# Editing a minibinder against ribosomal RNA small subunit methyltransferase D

The starting design was a 76-residue minibinder that rested its third and fourth helices against ribosomal RNA small subunit methyltransferase D from Idiomarinaceae.

Target sequence: MRPTGKRSSHKSTQSTRGSQASATKPARGAGHIRIIGGRWRGRKLPVPDLPGLRPTTDRVKETVFNWLQFEVHDKRVLDAFAGTGSLGFEALSRGARSVTFVEKARSAAAQLTANVHTLNAQANTHVCHQDALEYLAHTSETFDLVLLDPPFEHGFLSTAIEHLKLRNLVVPDGWIYLESESSLTVVAPENWRLHREKKMGQVICRLYQVMH

Starting binder: MYPAFDFLTPEEKELFLAKLAYIARKYPGFGPADQVWAFYAFGDWLAFNGIDEEEVTLEDIEAFFDLLDEHLERHQ

The predicted pose of the binder on its target:
């Protein structure tokens, strides 16, 4: 009779349990974002392992899209500093007519495109592999909602605001979401009305509406 | 998803569908795709308000559709 020392299985350091704790291996596709609401609620999408890539937290997404609630439905949305696409995919799930993702990093843009295909959302999306400020300076498109979550501490936000205002890229009664480090003072155009503002840890979330 | 609709009682379903029909009549641009969207939007609204599916009331349905009506009226 063969020996039956059944010891190994309860020691599952093997961690097929690839929870966020299975730390050492690169094999785990770099992590995921989760869609919180809408038609794809609960879906997880892979994101690349890139230095400085900061996924929007679930709590931030819940707050922002609760502020926007019905305002996303059937709207043209720009995710200008897309990164993982966390905000843009949430907007798509909640019924945006279209989302344009702008992403400078090749591997992040490729992953955005792959995630669009996974969701079968090609007809409702455009992935632009470009620098966000260059896109804002030259695009011929206008939007009902613009999501601005740039890397912190680079001054990108003020330049993006300038382009949005000077080129009228957001329609009247349209919305601008801004995410920044909590110490930043935002100087918004006079015709942008601050509708909502909330500090959430080290970030501050602001929602403006473009007035006539 | 549509499975969220399965948590409503027959009376709640009747009210929801009646409200949806009223919205569709009042706002001609609110077509079949928008009606499907409203089911998901109701689920999202419940989650935001901390309302468990088992605790939904007729008043919750009324409140949701009042907000939707107000929104659509502003954007006519």
């Amino acid at each position: 009779m063969r020996p039956t020392g059944k010891r190994s299985s309860h020691k599952s350091t093997q961690s097929t349990r690839g929870s966020q704790a299975s730390a050492t291996k690169p094999a785990r596709g770099a992590g995921h974002i989760r869609i919180i609401g809408g038609r794809w609620r609960g879906r997880k999408l892979p994101v690349p392992d890139l230095p400085g890539l900061r996924p929007t937290t679930d709590r931030v997404k819940e707050t922002v899209f609760n502020w926007l609630q019905f305002e996303v439905h059937d709207k043209r949305v720009l995710d200008a500093f897309a990164g993982t696409g966390s905000l843009g995919f949430e907007a798509l799930s909640r019924g945006a007519r279209s989302v344009t993702f702008v992403e400078k990093a090749r591997s992040a843009a490729a992953q955005l495109t792959a995630n669009v295909h996974t969701l079968n959302a090609q007809a409702n999306t455009h992935v632009c592999h470009q620098d966000a400020l260059e896109y804002l300076a030259h695009t011929s498109e206008t939007f009902d909602l613009v999501l601005l979550d740039p890397p912190f501490e680079h001054g990108f936000l003020s330049t993006a605001i300038e382009h949005l205002k000077l080129r009228n890229l957001v329609v009247p009664d349209g919305w601008i979401y801004l995410e920044s480090e909590s110490s930043l003072t935002v100087v918004a155009p006079e015709n942008w009305r601050l509708h909502r503002e909330k500090k959430m840890g080290q970030v501050i979330c602001r929602l403006y509406q473009v007035m006539h | 998803m549509y499975p969220a609709f399965d948590f409503l009682t027959p009376e709640e379903k009747e009210l929801f569908l009646a409200k949806l029909a009223y919205i569709a009549r009042k706002y001609p641009g609110f077509g079949p795709a928008d009606q499907v969207w409203a089911f998901y939007a109701f689920g999202d609204w419940l989650a935001f308000n901390g309302i468990d599916e088992e605790e939904v009331t007729l008043e919750d349905i009324e409140a949701f559709f009042d907000l939707l009506d107000e929104h659509l009226e502003r954007h006519q």

The interface centred on the target's F70, which was surrounded by the binder's W37, F64, L67, L68 and H71. On helix 3, D34 and W37 hydrogen-bonded to target H73, while Y40 and D44 lay along the target loop from G37 to R39. On helix 4, H71, R74 and H75 gathered around target E71.

Every structure and outcome here is a computed prediction, untested by experiment. Each round applied its edits to the best design so far.

## Round 1: Y to W at position 40

With the starting design as the baseline, this edit left predicted affinity about the same. The binder's Y40 had rested against target G38 and R39, and tryptophan did likewise in a shifted pose. Either aromatic ring seemed able to cover this stretch of loop, with no clear reward for the larger one. Y40 stayed.

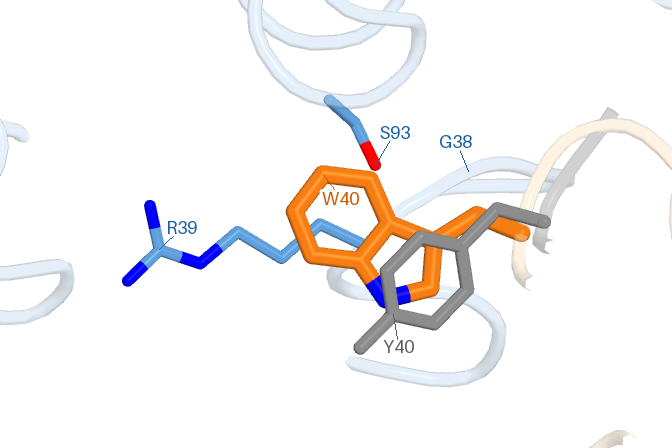
Y to W at position 40 near target G38, R39 and S93, with the old side chain in gray, the new one in orange and target residues in blue. Each close-up shows one of several predicted models, with close polar atoms joined by dashes; some don't hold up in repeat predictions, and the text doesn't count them.

## Round 2: D to L at position 34, W to Q at 37, L to K at 67

The prediction for these edits was severely impaired binding. Binder D34 and W37 had hydrogen-bonded to target H73, and W37 and L67 had lain against target F70, but the variant could not be placed reliably. Polar replacements around F70 may have been costly, though no edit could be singled out. All were dropped.

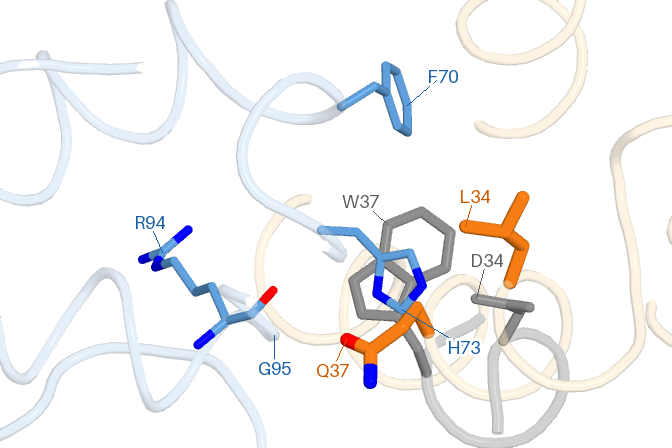
W to Q at position 37 and D to L at 34, with target F70, H73 and R94.

## Round 3: H to D at position 71

Relative to the best design so far, this edit made the modelled interaction weaker. The binder's H71 had hydrogen-bonded to target E71 and the backbone of F70. Aspartate still touched F70 but lost those bonds and brought a negative charge close to E71, which probably repelled it. As the pose shifted, binder W37 also lost its hydrogen bond to target H73. H71 was retained.

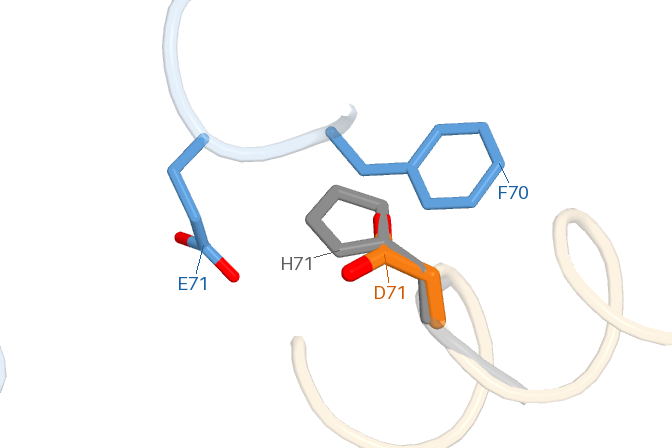
H to D at position 71, beside target F70 and E71.

## Round 4: A to I at position 41, F to E at 64, L to F at 67

Together, these edits sharply lowered predicted affinity. Binder F64 and L67 had pressed against target F70, with A41 just grazing it, and the variant had no dependable pose. A carboxylate at position 64 would be expensive to bury beside that ring, making it a plausible but unproven cause. The starting design remained in place.

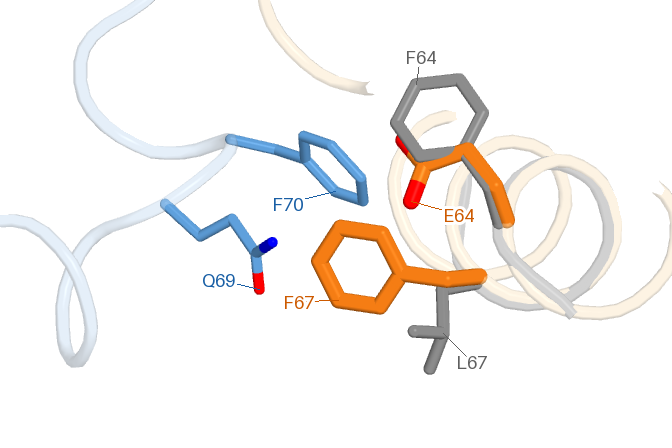
L to F at position 67 and F to E at 64, overlaid on the earlier pose with target Q69 and F70.

## Round 5: W to L at position 37, D to T at 44, H to E at 75

The computed result for this combination was much poorer binding. The binder's original side chains had all made hydrogen bonds to the target: W37 to H73 and the R94 backbone, D44 to the G38 backbone, and H75 to E71. No trustworthy pose emerged, but leucine cannot make such side-chain bonds, and glutamate might repel E71. The edits were discarded.

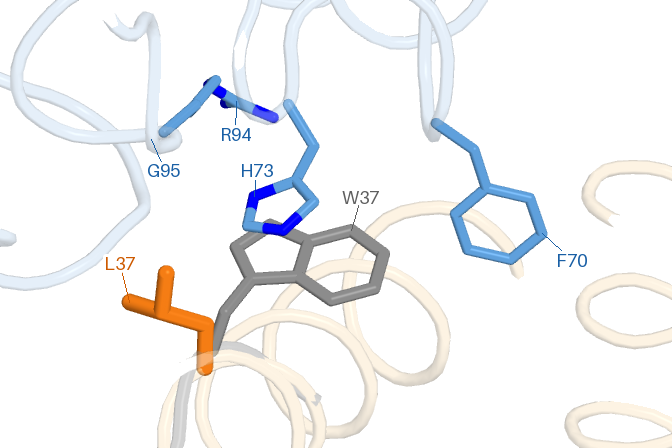
W to L at position 37, overlaid on the earlier pose with target F70, H73 and R94.

## Round 6: F to A at position 48

This edit made the predicted interaction stronger. The binder's F48 had leaned on target N66, and alanine kept that contact in a shifted pose. A bulky ring may have been an awkward neighbour for the polar asparagine, whereas a methyl group could let helix 3 settle more comfortably. The A48 variant became the best design so far.

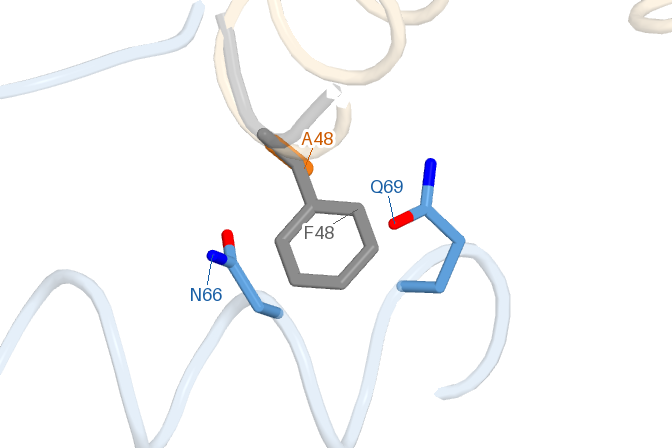
F to A at position 48 near target N66 and Q69, with the old binder overlaid on the new pose.

## Round 7: F to E at position 7, V to A at 56, H to Y at 71

Against the new baseline, these edits lowered expected affinity. The binder adopted a different pose, in which Y71 still touched target F70 and E71 but hydrogen-bonded to the F70 backbone, whereas histidine had bonded to E71. Binder position 56 lost a faint contact with target R2, and position 7 had no lasting contact before or after. Tyrosine may have redirected the interface, but it was not tested alone. None of the edits was kept.

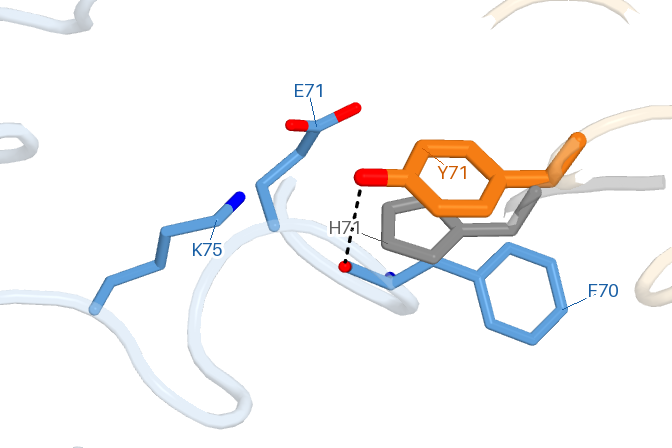
H to Y at position 71, with target F70, E71 and K75.

## Round 8: E to D at position 53, D to S at 60, L to F at 67

The prediction here was essentially unaltered binding. The binder lost the salt bridges from E53 to target R41 and from D60 to target R2, while D53 gained a backbone hydrogen bond to R2. Where L67 had by now only brushed target F70, F67 lay against both Q69 and F70, and binder A41 and W45 also closed in on F70. Added packing may have offset the lost charge pairs. The edits were not carried forward.

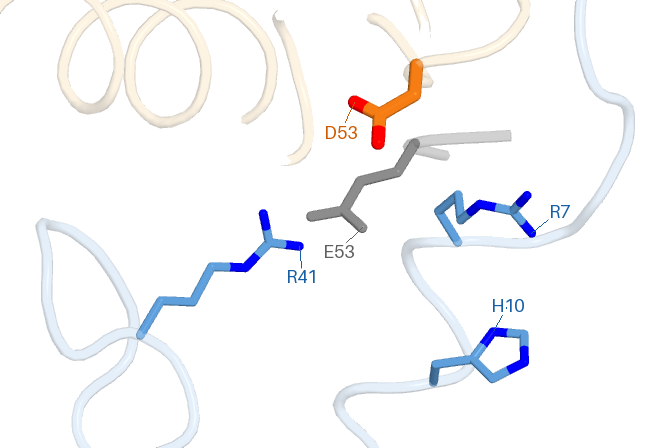
E to D at position 53, with target R7, H10 and R41.

## Round 9: F to A at position 7, E to D at 54, E to D at 55

Compared with the best design so far, this set strengthened the modelled interaction. In the binder's loop, position 55 gave up salt bridges to target R2 and K6, and its backbone hydrogen bond to R2 passed to position 54. Binder A7 came just within reach of R2. These contacts did not readily explain the gain. All three edits were carried forward.

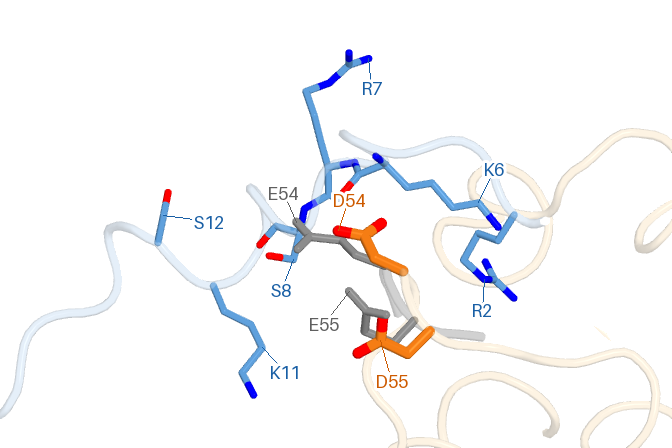
E to D at positions 54 and 55, with target residues including R2, K6 and R7.

## Round 10: D to Q at position 54, D to E at 55, L to A at 67

These edits raised predicted affinity above the updated baseline. Binder positions 54 and 55 stopped making steady contact with the target. Meanwhile A67 nestled against target F70, which leucine had only skimmed, and binder W45 joined it there. The smaller side chain may have allowed a closer fit, although the loop edits could also have contributed. This became the best design so far.

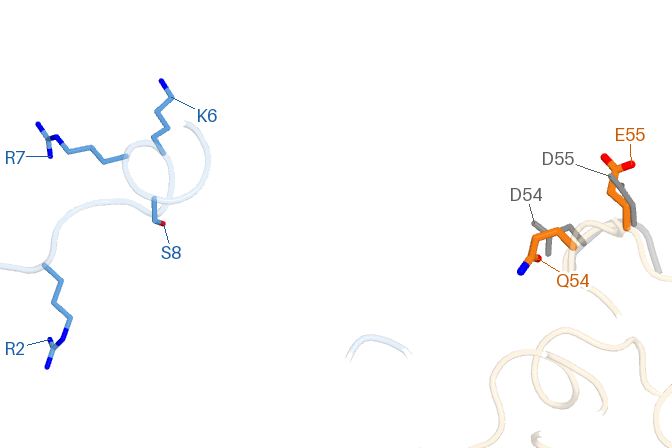
D to Q at position 54 and D to E at 55, with target R2, K6, R7 and S8.

## Round 11: P to E at position 3, A to K at 7, A to Q at 41

The computed outcome for this trio was impaired binding. Marginal contacts became fuller ones, as binder E3 formed a salt bridge with target R41 and binder Q41 met target F70, while binder K7 found no steady partner. The added contacts did not explain the loss, though a polar amide may have been poorly suited to the greasy surroundings of F70. The edits were set aside.

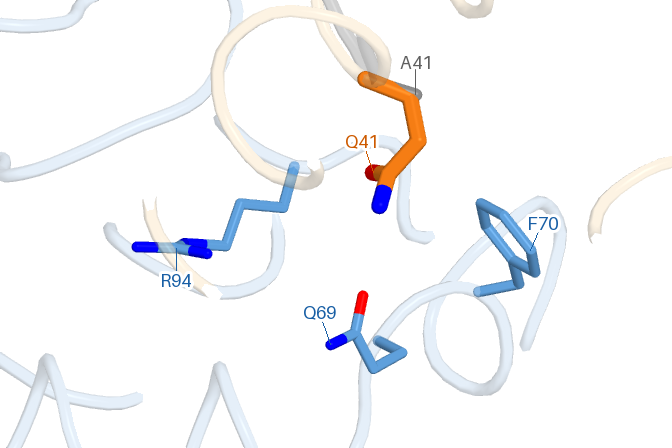
A to Q at position 41, with target Q69, F70 and R94.

## Round 12: W to Y at position 37

This single edit made the predicted interaction far weaker. Tyrosine still lay against target F70 and H73, but lacked tryptophan's hydrogen bonds to H73 and the R94 backbone. In the shifted pose, binder W45 moved from target F70 to Q69, and binder D34 lost its packing against H73. An aromatic ring alone was apparently insufficient, which suggested that the indole's shape and hydrogen bonding mattered. W37 stayed.

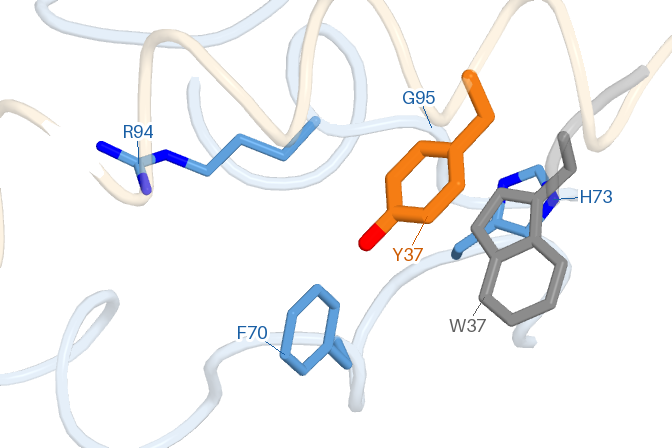
W to Y at position 37, with target F70, H73 and R94.

## Round 13: W to H at position 37, L to S at 68, H to K at 75

With these edits, expected affinity fell far below baseline. Binder W37 and L68 had flanked target F70, and H75 had hydrogen-bonded to target E71. The variant's placement was too uncertain to read, but smaller, more polar residues at 37 and 68 would probably cover F70 less well. The best design so far was unchanged.

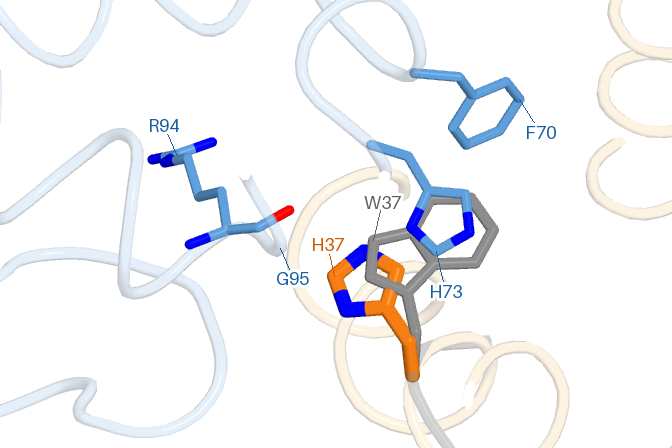
W to H at position 37, overlaid on the earlier pose with target F70, H73 and R94.

## Round 14: D to H at position 44, F to R at 64, H to R at 71

The prediction for this set was greatly impaired binding. Binder D44 had hydrogen-bonded to the target's G38 backbone, while F64 and H71 had bordered target F70. No reliable arrangement was found for the variant. Long, charged arginines may have disrupted the packing around F70, though their effect could not be separated from the loss of D44. The set was dropped.

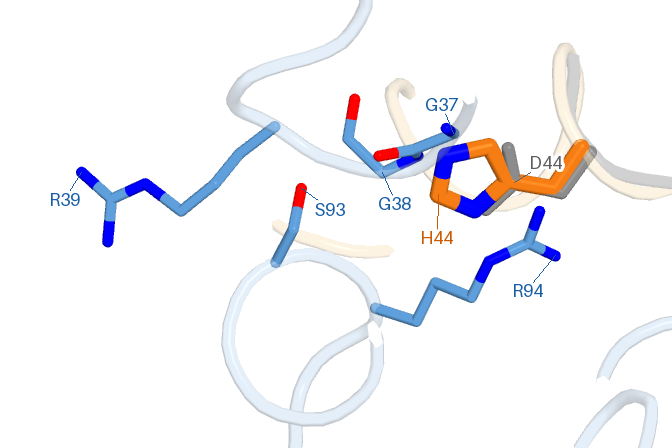
D to H at position 44, overlaid on the earlier pose with target G37, G38 and R39.

## Round 15: W to K at position 37

On its own, this edit made the modelled interaction much weaker and left the binder without a credible pose. Tryptophan had spanned target F70, H73 and the R94 backbone. Lysine can donate hydrogen bonds, but its flexible, charged chain probably could not stand in for a broad, rigid ring. W37 was kept.

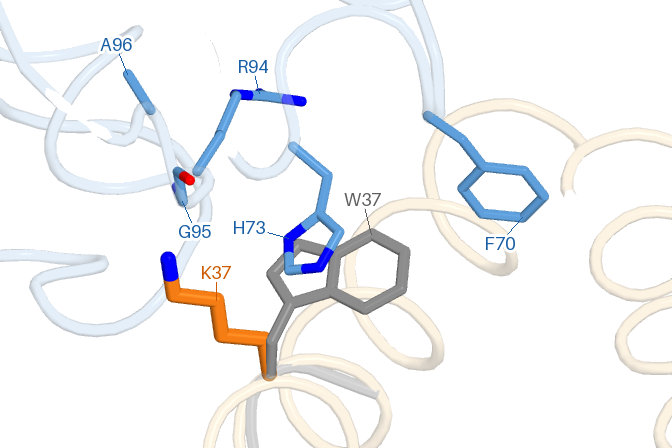
W to K at position 37, overlaid on the earlier pose with target F70, H73 and R94.

## Round 16: W to T at position 37, Y to E at 40, L to F at 68

These edits steeply lowered predicted affinity. Binder W37 and L68 had contacted target F70, and Y40 had covered target G38 and R39, but their replacements could not be located with confidence. Given the single edits at position 37, losing tryptophan may have been enough, so the result said little about the other two. None was adopted.

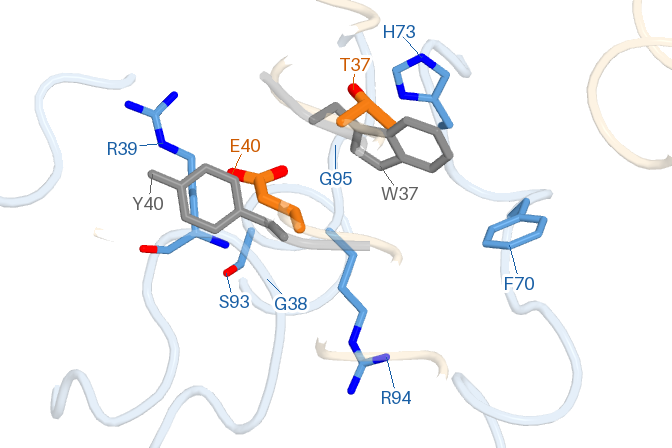
W to T at position 37 and Y to E at 40, overlaid on the earlier pose with target G38, R39, F70 and H73.

## The best design overall

The design from round 10 finished on top, with far better predicted binding than the start. It carried F to A at positions 7 and 48, E to Q at position 54 and L to A at position 67. Position 55 had returned to its original E.

Final binder: MYPAFDALTPEEKELFLAKLAYIARKYPGFGPADQVWAFYAFGDWLAANGIDEQEVTLEDIEAFFDALDEHLERHQ

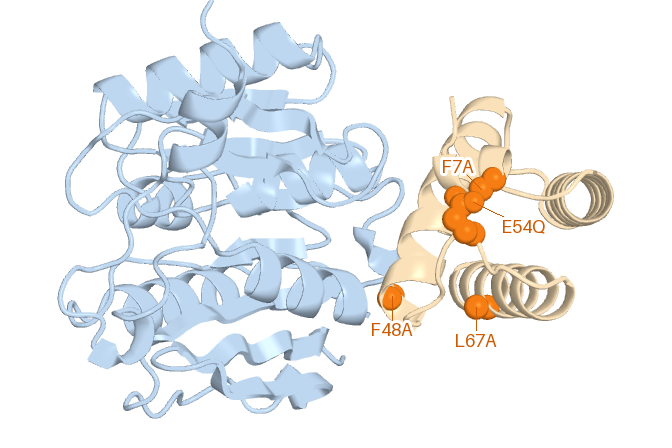
The whole final complex, with the target in pale blue, the binder in pale orange and side chains that differ from the start as orange spheres.

## What this target wants from a binder

The predictions most clearly favor tryptophan at binder position 37, where it covers target F70 and H73 and hydrogen-bonds to H73 and the R94 backbone. Even tyrosine was a poor substitute. They also favor a nonpolar surround for F70, supplied by binder W45, F64, A67 and L68, although none of these was tested alone. Bulk is not always useful: alanine did better than phenylalanine at position 48, facing target N66.

Around that core, the favored design pairs binder D34 with target H73, D44 with the target's G38 backbone, and E53 with target R41. Either tyrosine or tryptophan suits position 40, over target G38 and R39. Binder H71, R74 and H75 meet target E71 with packing, positive charge and hydrogen bonding.

The predictions argue against replacing W37 or putting an acid at position 71, next to target E71. More tentatively, since those edits came in groups, they also disfavor charged or polar side chains at binder positions 41, 64, 67 and 68, around target F70.